Residue replacements in a minibinder against a Streptomyces SMI1-KNR4 cell-wall protein

The target was the SMI1-KNR4 cell-wall protein of an unclassified Streptomyces.

Target sequence, possibly a single domain: MLAAEARLGVRLPPAYRNFLLTSNGWTTIGRLDLLGAEEIGWFPDLDPGLLEAWESAGFPDVTGTLERSLLITNDDGGSGGHWLLDSGRVAEDGEWIAYEWWPGEGGDLEEHDNFGDLVARAVEASS

Starting binder sequence: MKEEELKEAAKEIAKKFKTPKELAEYMKSVTDQEEFEETVRALLFLYREARRNGSPDAKKFLIFFQIYLKAGKRKGFDISNVRKAYRRVLRE

Modelled complex:
């Protein structure tokens, strides 16, 4: 955990940090694979090609969020689901705004208050 | 639309747009729901075929599809039928 925070240069949001300490990655929440601590990264580092394409097409509200966010799911070359933790939108309790993003579903960033709320929604939807 | 007609439309689309910027600019001129859906389905076809063939072009066509769909939604086009088609392709 400390290694991932040192590597990324941030303190991870508390719920997500505790999730990684309990389970380092998780295959399959719905159609999503959560990455382990050594695999997560800033979106511009993990999928620069997708970011560049959306920037050149003129969607700054989307790309502005992507540039600030950790990508914590395997995006399967862009066809998969994207869970994002926004380092620029941090609450008093240290939680970050979380997004679910499926660009092939119309490209809206679905905002959730934090990682915990996003997980709860995903678990409910998969049952 | 017959598979051969879709293949021909897809060939024309692949010749027309080389970059995401060109695609987004083209979308500004589209005013007809049928033209919008035809183009998006052609991009989806290109993605599906490239993916099936293991072509490195699959990611390019996926991104073109995603951007065109977002641009069309922003203009107020109905994306519901295309969204269903996309979900079927993902399950393959």
């Amino acid at each position: 955990m400390l290694a991932a925070e040192a590597r990324l240069g941030v303190r991870l949001p508390p719920a997500y940090r505790n999730f990684l300490l309990t389970s380092n990655g998780w295959t399959t929440i719905g159609r999503l694979d959560l990455l382990g601590a050594e695999e997560i990264g800033w979106f511009p580092d993990l999928d620069p090609g997708l970011l560049e394409a959306w920037e050149s097409a003129g969607f700054p509200d989307v790309t502005g969020t992507l540039e600030r966010s950790l990508l914590i799911t395997n995006d399967d070359g862009g066809s998969g689901g994207h869970w994002l933790l926004d380092s620029g939108r941090v609450a008093e309790d240290g939680e970050w705004i979380a997004y679910e993003w499926w660009p092939g579903e119309g490209g809206d960033l679905e905002e959730h208050d934090n990682f915990g709320d996003l997980v709860a929604r995903a678990v409910e939807a998969s049952s | 639309m017959k598979e051969e007609e879709l293949k021909e439309a897809a060939k024309e689309i692949a010749k027309k747009f080389k970059t995401p910027k060109e695609l987004a600019e083209y979308m500004k001129s589209v005013t007809d729901q049928e033209e919008f859906e035809e183009t998006v389905r052609a991009l989806l076809f290109l993605y599906r075929e490239a993916r099936r063939n293991g072509s490195p072009d699959a990611k390019k066509f996926l991104i073109f599809f995603q951007i065109y769909l977002k641009a069309g939604k922003r203009k107020g086009f109905d994306i519901s039928n295309v969204r269903k088609a996309y979900r079927r392709v993902l399950r393959e």

All structures and changes in binding described here were predicted by computation rather than measured.

Trial 1. R83W, R87Q and L90H were made in helix 5 of the starting binder. Arg83 and Arg87 had formed salt bridges with target Glu105, Arg83 also hydrogen-bonding to its backbone, while Leu90 had grazed target Arg31 and Ser79. According to the prediction, the replacements made the binder worse at holding the target. Trp83 lay against Glu105 and His90 against Ser79, but both salt bridges and the hydrogen bond were gone. Removing positive charge beside the glutamate was a plausible cause. The starting design remained the parent sequence, the best so far and the basis for the next trial.

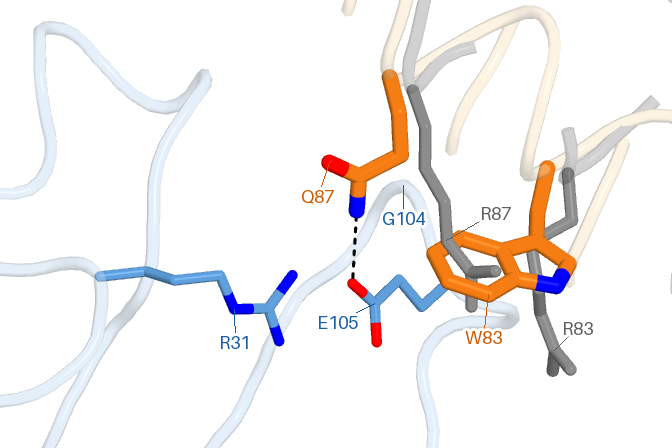
R83W and R87Q near target Arg31, Gly104 and Glu105, with old side chains gray, new ones orange and target residues blue. The close-ups each come from a single predicted structure, whose polar contacts are dashed; the description keeps to bonds found in a majority of the models.

Trial 2. I13V and L44I altered binder helices 1 and 3, where neither Ile13 nor Leu44 had maintained contact with the target. The calculation gave reason to expect stronger binding from the pair. The new residues also stayed off the interface, so contacts did not explain the gain, although a change in the binder's internal packing was possible. Both replacements were carried forward.

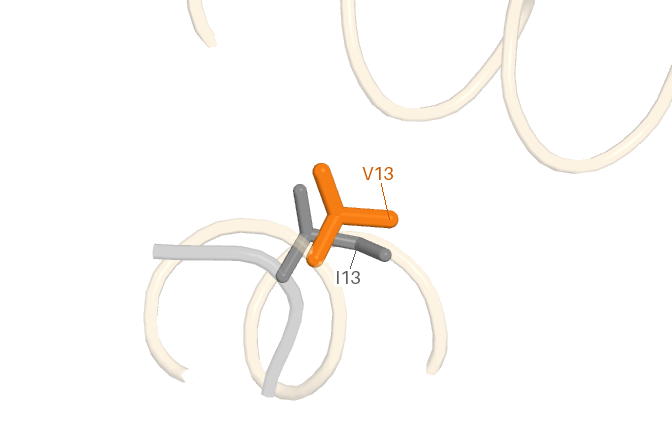
I13V in the binder, with no target residue near enough to be drawn.

Trial 3. P20E and R74K replaced binder Pro20, which rested on target Ala53 from helix 2, and Arg74, which lay against target Phe59 from helix 4. Carrying both, the binder was predicted to be about as strong as the parent sequence, which was retained. Glu20 still met Ala53, whereas Lys74 only brushed Phe59, suggesting some tolerance at these positions.

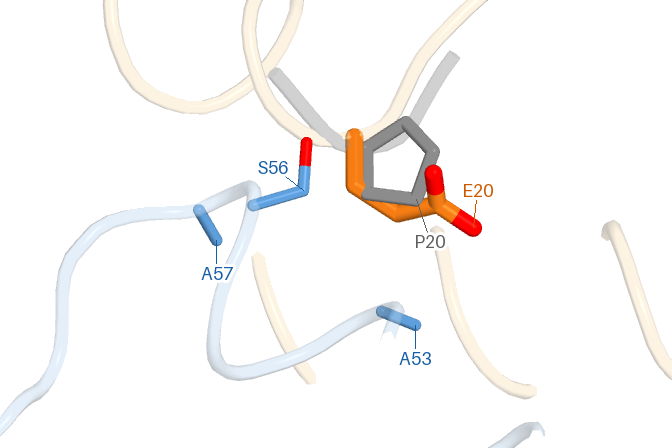
P20E beside target Ala53, Ser56 and Ala57.

Trial 4. V40A shortened a residue of binder helix 3 that had no persistent target contact. Benchmarked against the parent sequence, the variant ranked lower for predicted binding and was discarded. Ala40 was likewise away from the target, but binder Arg83 lost its salt bridge to target Glu105. The smaller side chain may have loosened the packing that supported the binding helices.

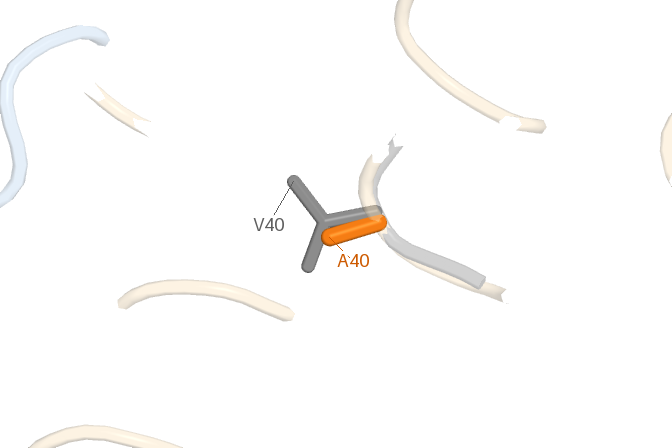
V40A in the binder, with no target residue within drawing range.

Trial 5. I63A, I67L and K73M were combined in binder helix 4. Ile63 had contacted target Leu50, and Ile67 target Ala53, Trp54 and Ala57, while Lys73 had lain on target Gly106 and paired with Asp108. The variant showed greatly reduced computed binding and was dropped. Ala63 scarcely reached Leu50, Leu67 added target Phe59 to its contacts, and Met73 lost the salt bridge. The binder also shifted on the target, separating its Arg83 from target Glu105. Lost hydrophobic bulk and lost charge pairing may both have contributed.

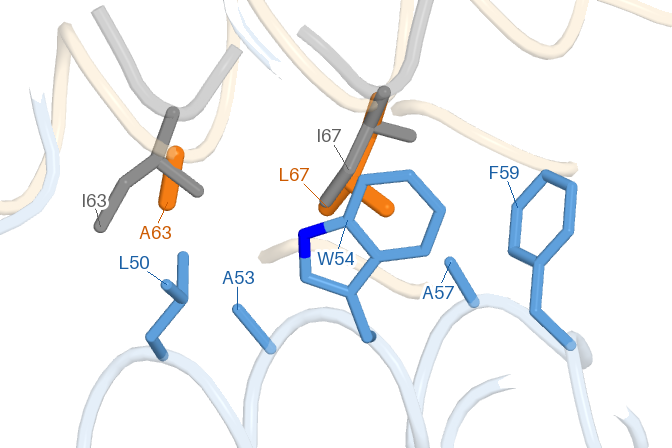
I67L and I63A among target Leu50, Ala53, Trp54, Ala57 and Phe59.

Trial 6. K70A truncated a lysine of binder helix 4 that had touched target Trp54, Phe59 and Gly107 and formed a salt bridge with Asp108. Per the model, binding moved upward relative to the parent sequence. Ala70 kept both aromatic contacts without the salt bridge, and binder Gln66 now also lay against Trp54. A methyl group probably suited these rings better than a long, charged side chain, which is costly to immobilize and shield from water. K70A joined the parent sequence.

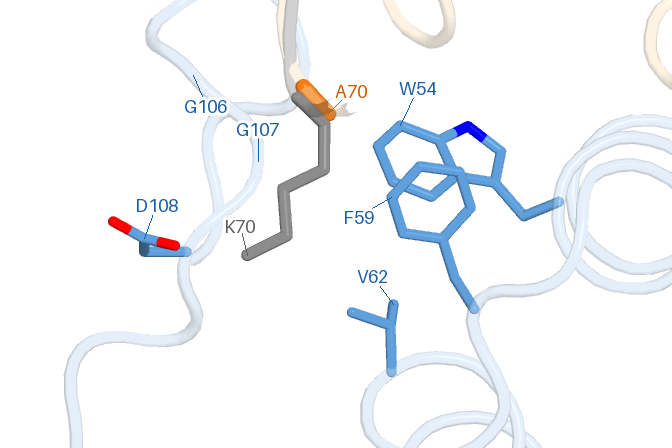
K70A with target Trp54, Phe59, Val62, Gly106, Gly107 and Asp108.

Trial 7. F65H and Y86F exchanged aromatic residues in binder helices 4 and 5, both of which had rested on target Gly104. According to the prediction, the binder became no better or worse at holding the target, and the pair was not kept. His65 and Phe86 preserved the contacts. Glycine leaves its backbone exposed, and different flat rings could apparently cover it similarly well.

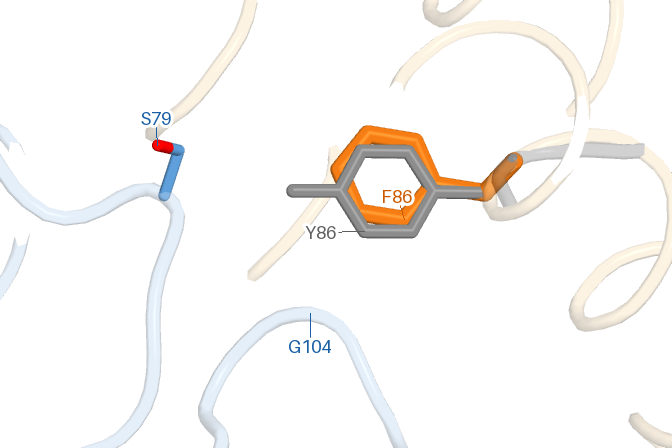
Y86F beside target Ser79 and Gly104.

Trial 8. P20L and F65L put leucines where binder Pro20 had met target Ala53 and binder Phe65 had met target Gly104. There was reason to expect weaker binding, so the parent sequence stood. Leu20 still reached Ala53, but Leu65 made no lasting contact. Binder Gln66 and Leu69 came against Gly104 instead, while binder Ala24 and Lys59 parted from target Ala57 and Asp47, respectively. Either the missing ring or the added bulk at position 20 could have unsettled the fit.

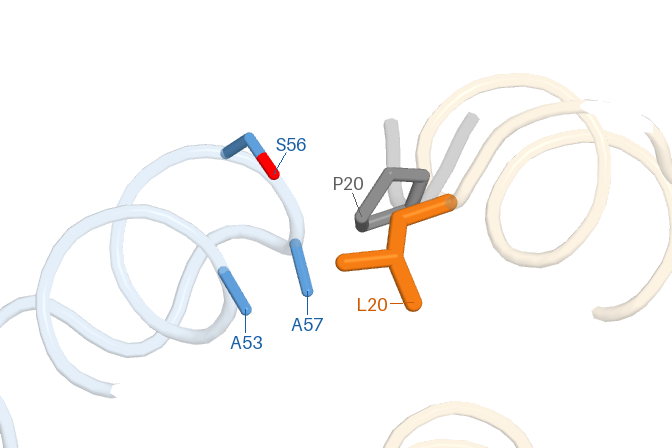
P20L beside target Ala53, Ser56 and Ala57.

Trial 9. L6I changed a leucine in binder helix 1 that lay off the interface. Carrying it, the modelled binder was probably no different in strength from the parent sequence. Ile6 did not engage the target either, as suited a conservative exchange outside the binding face, and it was not adopted.

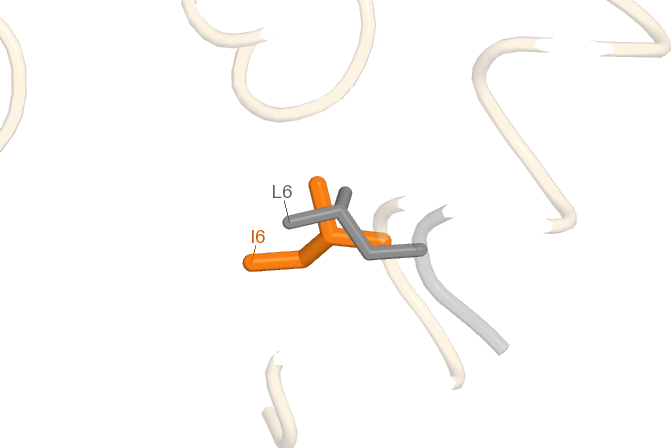
L6I in the binder, with no target residue close enough to appear.

Trial 10. L90R introduced a charge in binder helix 5, where Leu90 had only skimmed target Ser79. Set against the parent sequence, the variant ranked lower for predicted binding and was rejected. Arg90 contacted target Ser79 and Trp102 and formed a salt bridge with Glu105, and new hydrogen bonds appeared elsewhere. However, binder Gln66 lost its packing against target Trp54 and its hydrogen bond to the Gly78 backbone, and binder Leu62 left Ser79. The added interactions seemingly came at the expense of more valuable central ones.

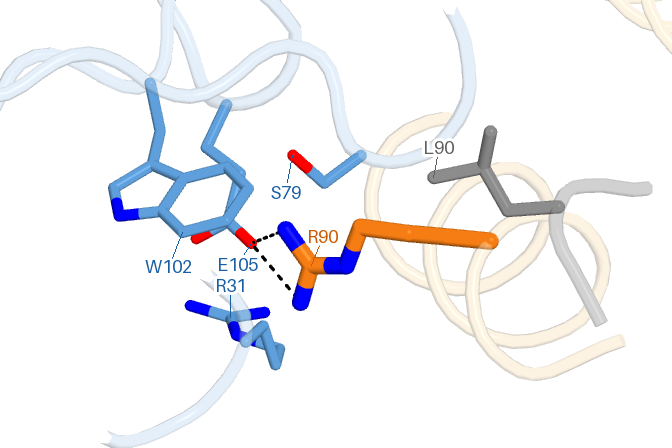
L90R with target Arg31, Ser79, Trp102 and Glu105.

Trial 11. K59Q neutralized a lysine of binder helix 4 that had formed a salt bridge with target Asp47. The variant showed essentially unchanged computed binding and was not retained. Gln59 hydrogen-bonded to the backbone of target Gly77 instead. Either this bond compensated, or the salt bridge had contributed little.

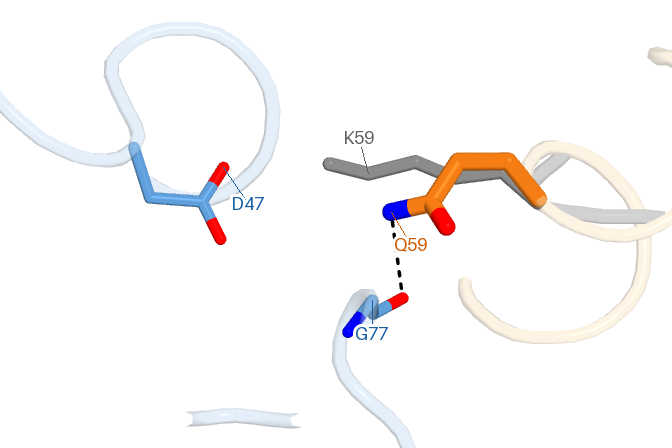
K59Q near target Asp47 and Gly77.

Trial 12. T39I and Y47F were made in binder helix 3, where Thr39 had no regular target contact and Tyr47 had lightly touched target Ser79. Per the model, binding moved neither up nor down, and the parent sequence stayed. Neither new residue held a target contact, suggesting that the two hydroxyl groups had mattered little to the interface.

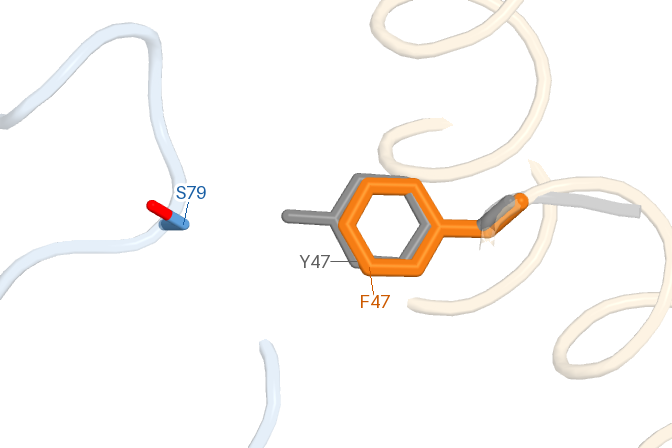
Y47F near target Ser79.

Trial 13. K59P substituted proline for binder Lys59, the salt-bridge partner of target Asp47. According to the prediction, the binder held the target about as well as before, and the replacement was not kept. Pro59 had no sustained target contact, and binder Gln66 no longer lay against target Trp54. Since both glutamine and proline were tolerated, the lysine's salt bridge appeared dispensable.

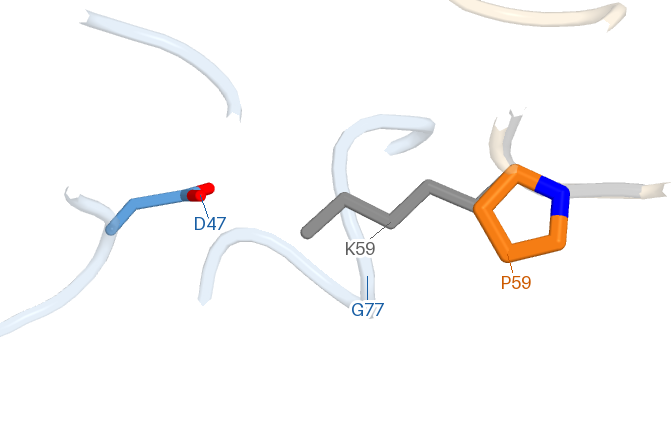
K59P near target Asp47 and Gly77.

Trial 14. P20T, A70K and R74A were introduced together. Binder Pro20 had touched target Ala53, binder Ala70 had touched target Trp54 and Phe59, and binder Arg74 had lain on Phe59 while pairing with target Asp61. There was reason to expect weaker binding, and the variant was set aside. Thr20 gained a hydrogen bond to the Ala53 backbone and Lys70 regained its salt bridge to target Asp108, but Ala74 lost contact and binder Gln66 left Trp54. The result agreed with the preference for alanine in trial 6, although the other replacements could have shared responsibility.

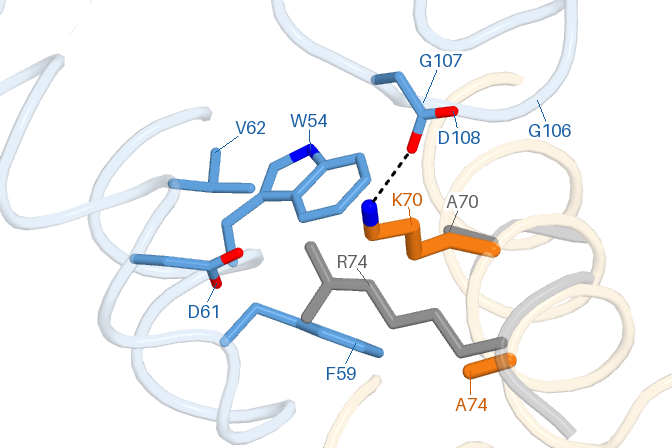
A70K and R74A with target Trp54, Phe59, Asp61 and Asp108.

Trial 15. P20W and Y86L replaced binder Pro20, next to target Ala53, and binder Tyr86, which covered target Gly104. Carrying both, the design was predicted to be a much weaker binder than the parent sequence and was discarded. Trp20 reached target Ala53 and Ser56, and Leu86 still met Gly104. However, binder Phe65 left Gly104, binder Gln66 left target Trp54, and binder Arg83 lost its hydrogen bond to target Glu105. The bulky indole, the loss of a flat ring, or both may have disturbed the binder's seating.

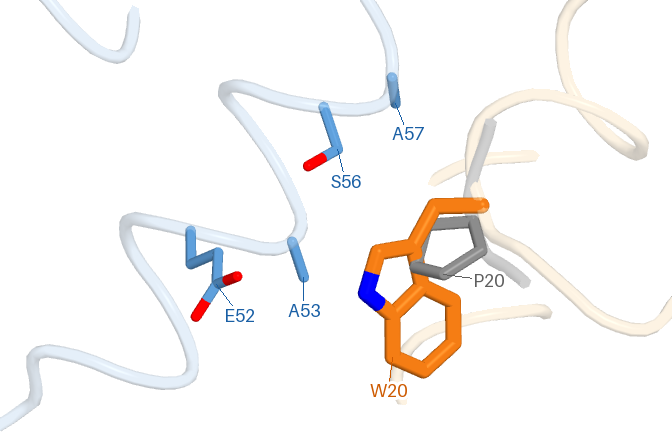
P20W beside target Glu52, Ala53, Ser56 and Ala57.

Trial 16. Y47F and L69I altered binder Tyr47, marginally in contact with target Ser79, and Leu69 of helix 4, which lay along target Glu105 and Gly106. Compared with the parent sequence, the variant ranked lower for computed binding and was dropped. Phe47 stayed clear of the target, Ile69 only grazed target Gly104 and Gly106, and binder Leu62, Phe65 and Gln66 each lost a contact. Because Y47F had been tolerated in trial 12, a poor fit of β-branched isoleucine to this loop was the likelier cause, though L69I was not tested alone.

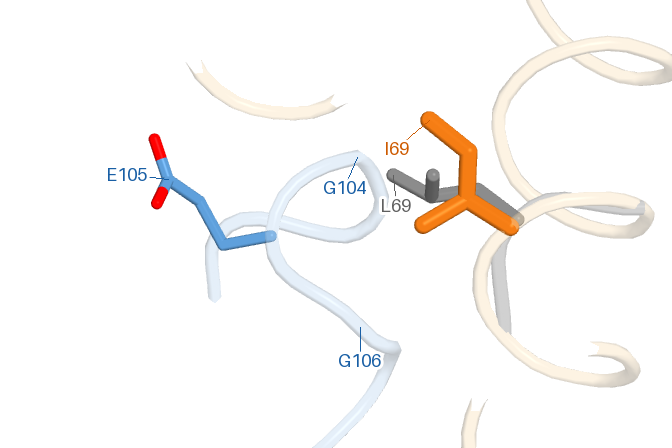
L69I beside target Gly104, Glu105 and Gly106.

Trial 17. I63N, Q66L and A71V all fell in binder helix 4. Ile63 had met target Leu50, Gln66 had contacted target Trp54 and Pro103 and hydrogen-bonded to the Gly78 backbone, and Ala71 had just reached target Phe59. The variant showed sharply reduced predicted binding and was rejected. Val71 rested on Phe59, but Asn63 met target Ala53 instead of Leu50, and Leu66 kept only Pro103. A polar group in a hydrophobic site and a nonpolar group in a hydrogen-bonding site were both plausible liabilities.

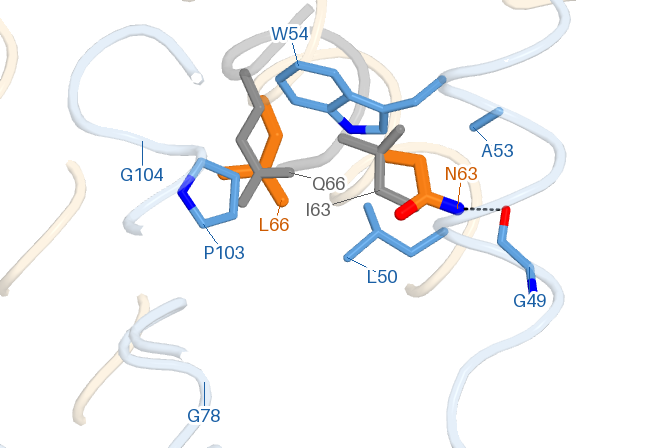
Q66L and I63N with target Leu50, Ala53, Trp54, Gly78 and Pro103.

Trial 18. M27G, K59R and F65H changed binder Met27, off the interface in helix 2, along with Lys59, paired with target Asp47, and Phe65, resting on target Gly104. Per the model, binding moved upward from that of the parent sequence. Arg59 kept the salt bridge and added a hydrogen bond to the backbone of target Gly77, His65 stayed on Gly104, and Gly27 remained off the interface. Binder Gln66 gained a hydrogen bond to target Trp54, binder Ile67 exchanged target Ala53 for Phe59, and binder Arg83 lost its polar bonds to target Glu105. Arginine's ability to engage two partners may have helped, but no replacement was isolated, and all three were carried forward.

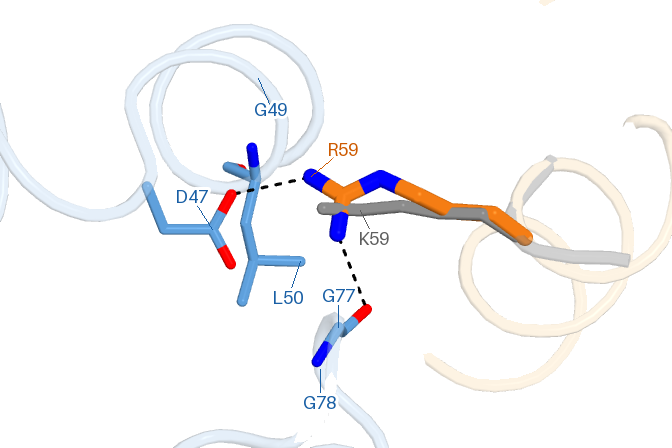
K59R with target Asp47, Gly49, Leu50, Gly77 and Gly78.

Trial 19. L90I replaced binder Leu90, in glancing contact with target Ser79, with its isomer. According to the prediction, the binder was no better or worse at holding the target, so the parent sequence was kept. Ile90 sat more fully against Ser79, but hydrophobic contact with a small polar residue presumably offered little.

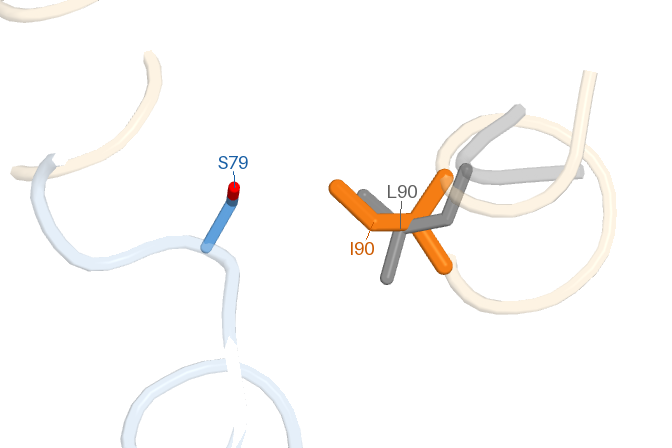
L90I beside target Ser79.

The best design overall came from trial 18 and carried I13V, M27G, L44I, K59R, F65H and K70A. Its predicted binding was far better than that of the starting design, and its interface was modelled with confidence.

Final binder sequence: MKEEELKEAAKEVAKKFKTPKELAEYGKSVTDQEEFEETVRALIFLYREARRNGSPDARKFLIFHQIYLAAGKRKGFDISNVRKAYRRVLRE

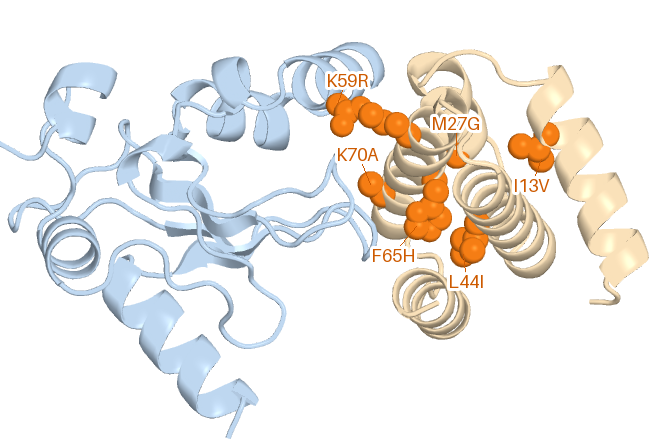
The final complex, with the target pale blue, the binder pale orange and side chains that differ from the start as orange spheres.

Taken together, the predictions favored an interface carried by binder helix 4. They favored hydrophobic Ile63 and Ile67 against the target surface formed by Leu50, Ala53, Trp54, Ala57 and Phe59, with binder Pro20 and Ala24 alongside. The clearest single preference was for a small alanine over lysine at binder position 70, even at the cost of a salt bridge. Binder Gln66 supplied an amide that could hydrogen-bond to both target Trp54 and the Gly78 backbone, while binder Leu62 covered target Gly78 and Ser79.

Along the target loop from Gly104 to Asp108, the favored binders had flat rings at positions 65 and 86, leucine at 69, and positive side chains at 73, 83 and 87. Binder position 59 was permissive, with arginine in the best design, and position 74 accepted lysine in place of arginine. The predictions disfavored variants with a small or polar residue at binder position 63, leucine at 65, 66 or 86, a large hydrophobic residue at 20, or less positive charge facing target Glu105 and Asp108, although all these lessons came from combined replacements. Alanine at 40 and arginine at 90 were each disfavored alone, suggesting that a design should preserve the packing behind its binding face and avoid adding peripheral contacts that displace central ones.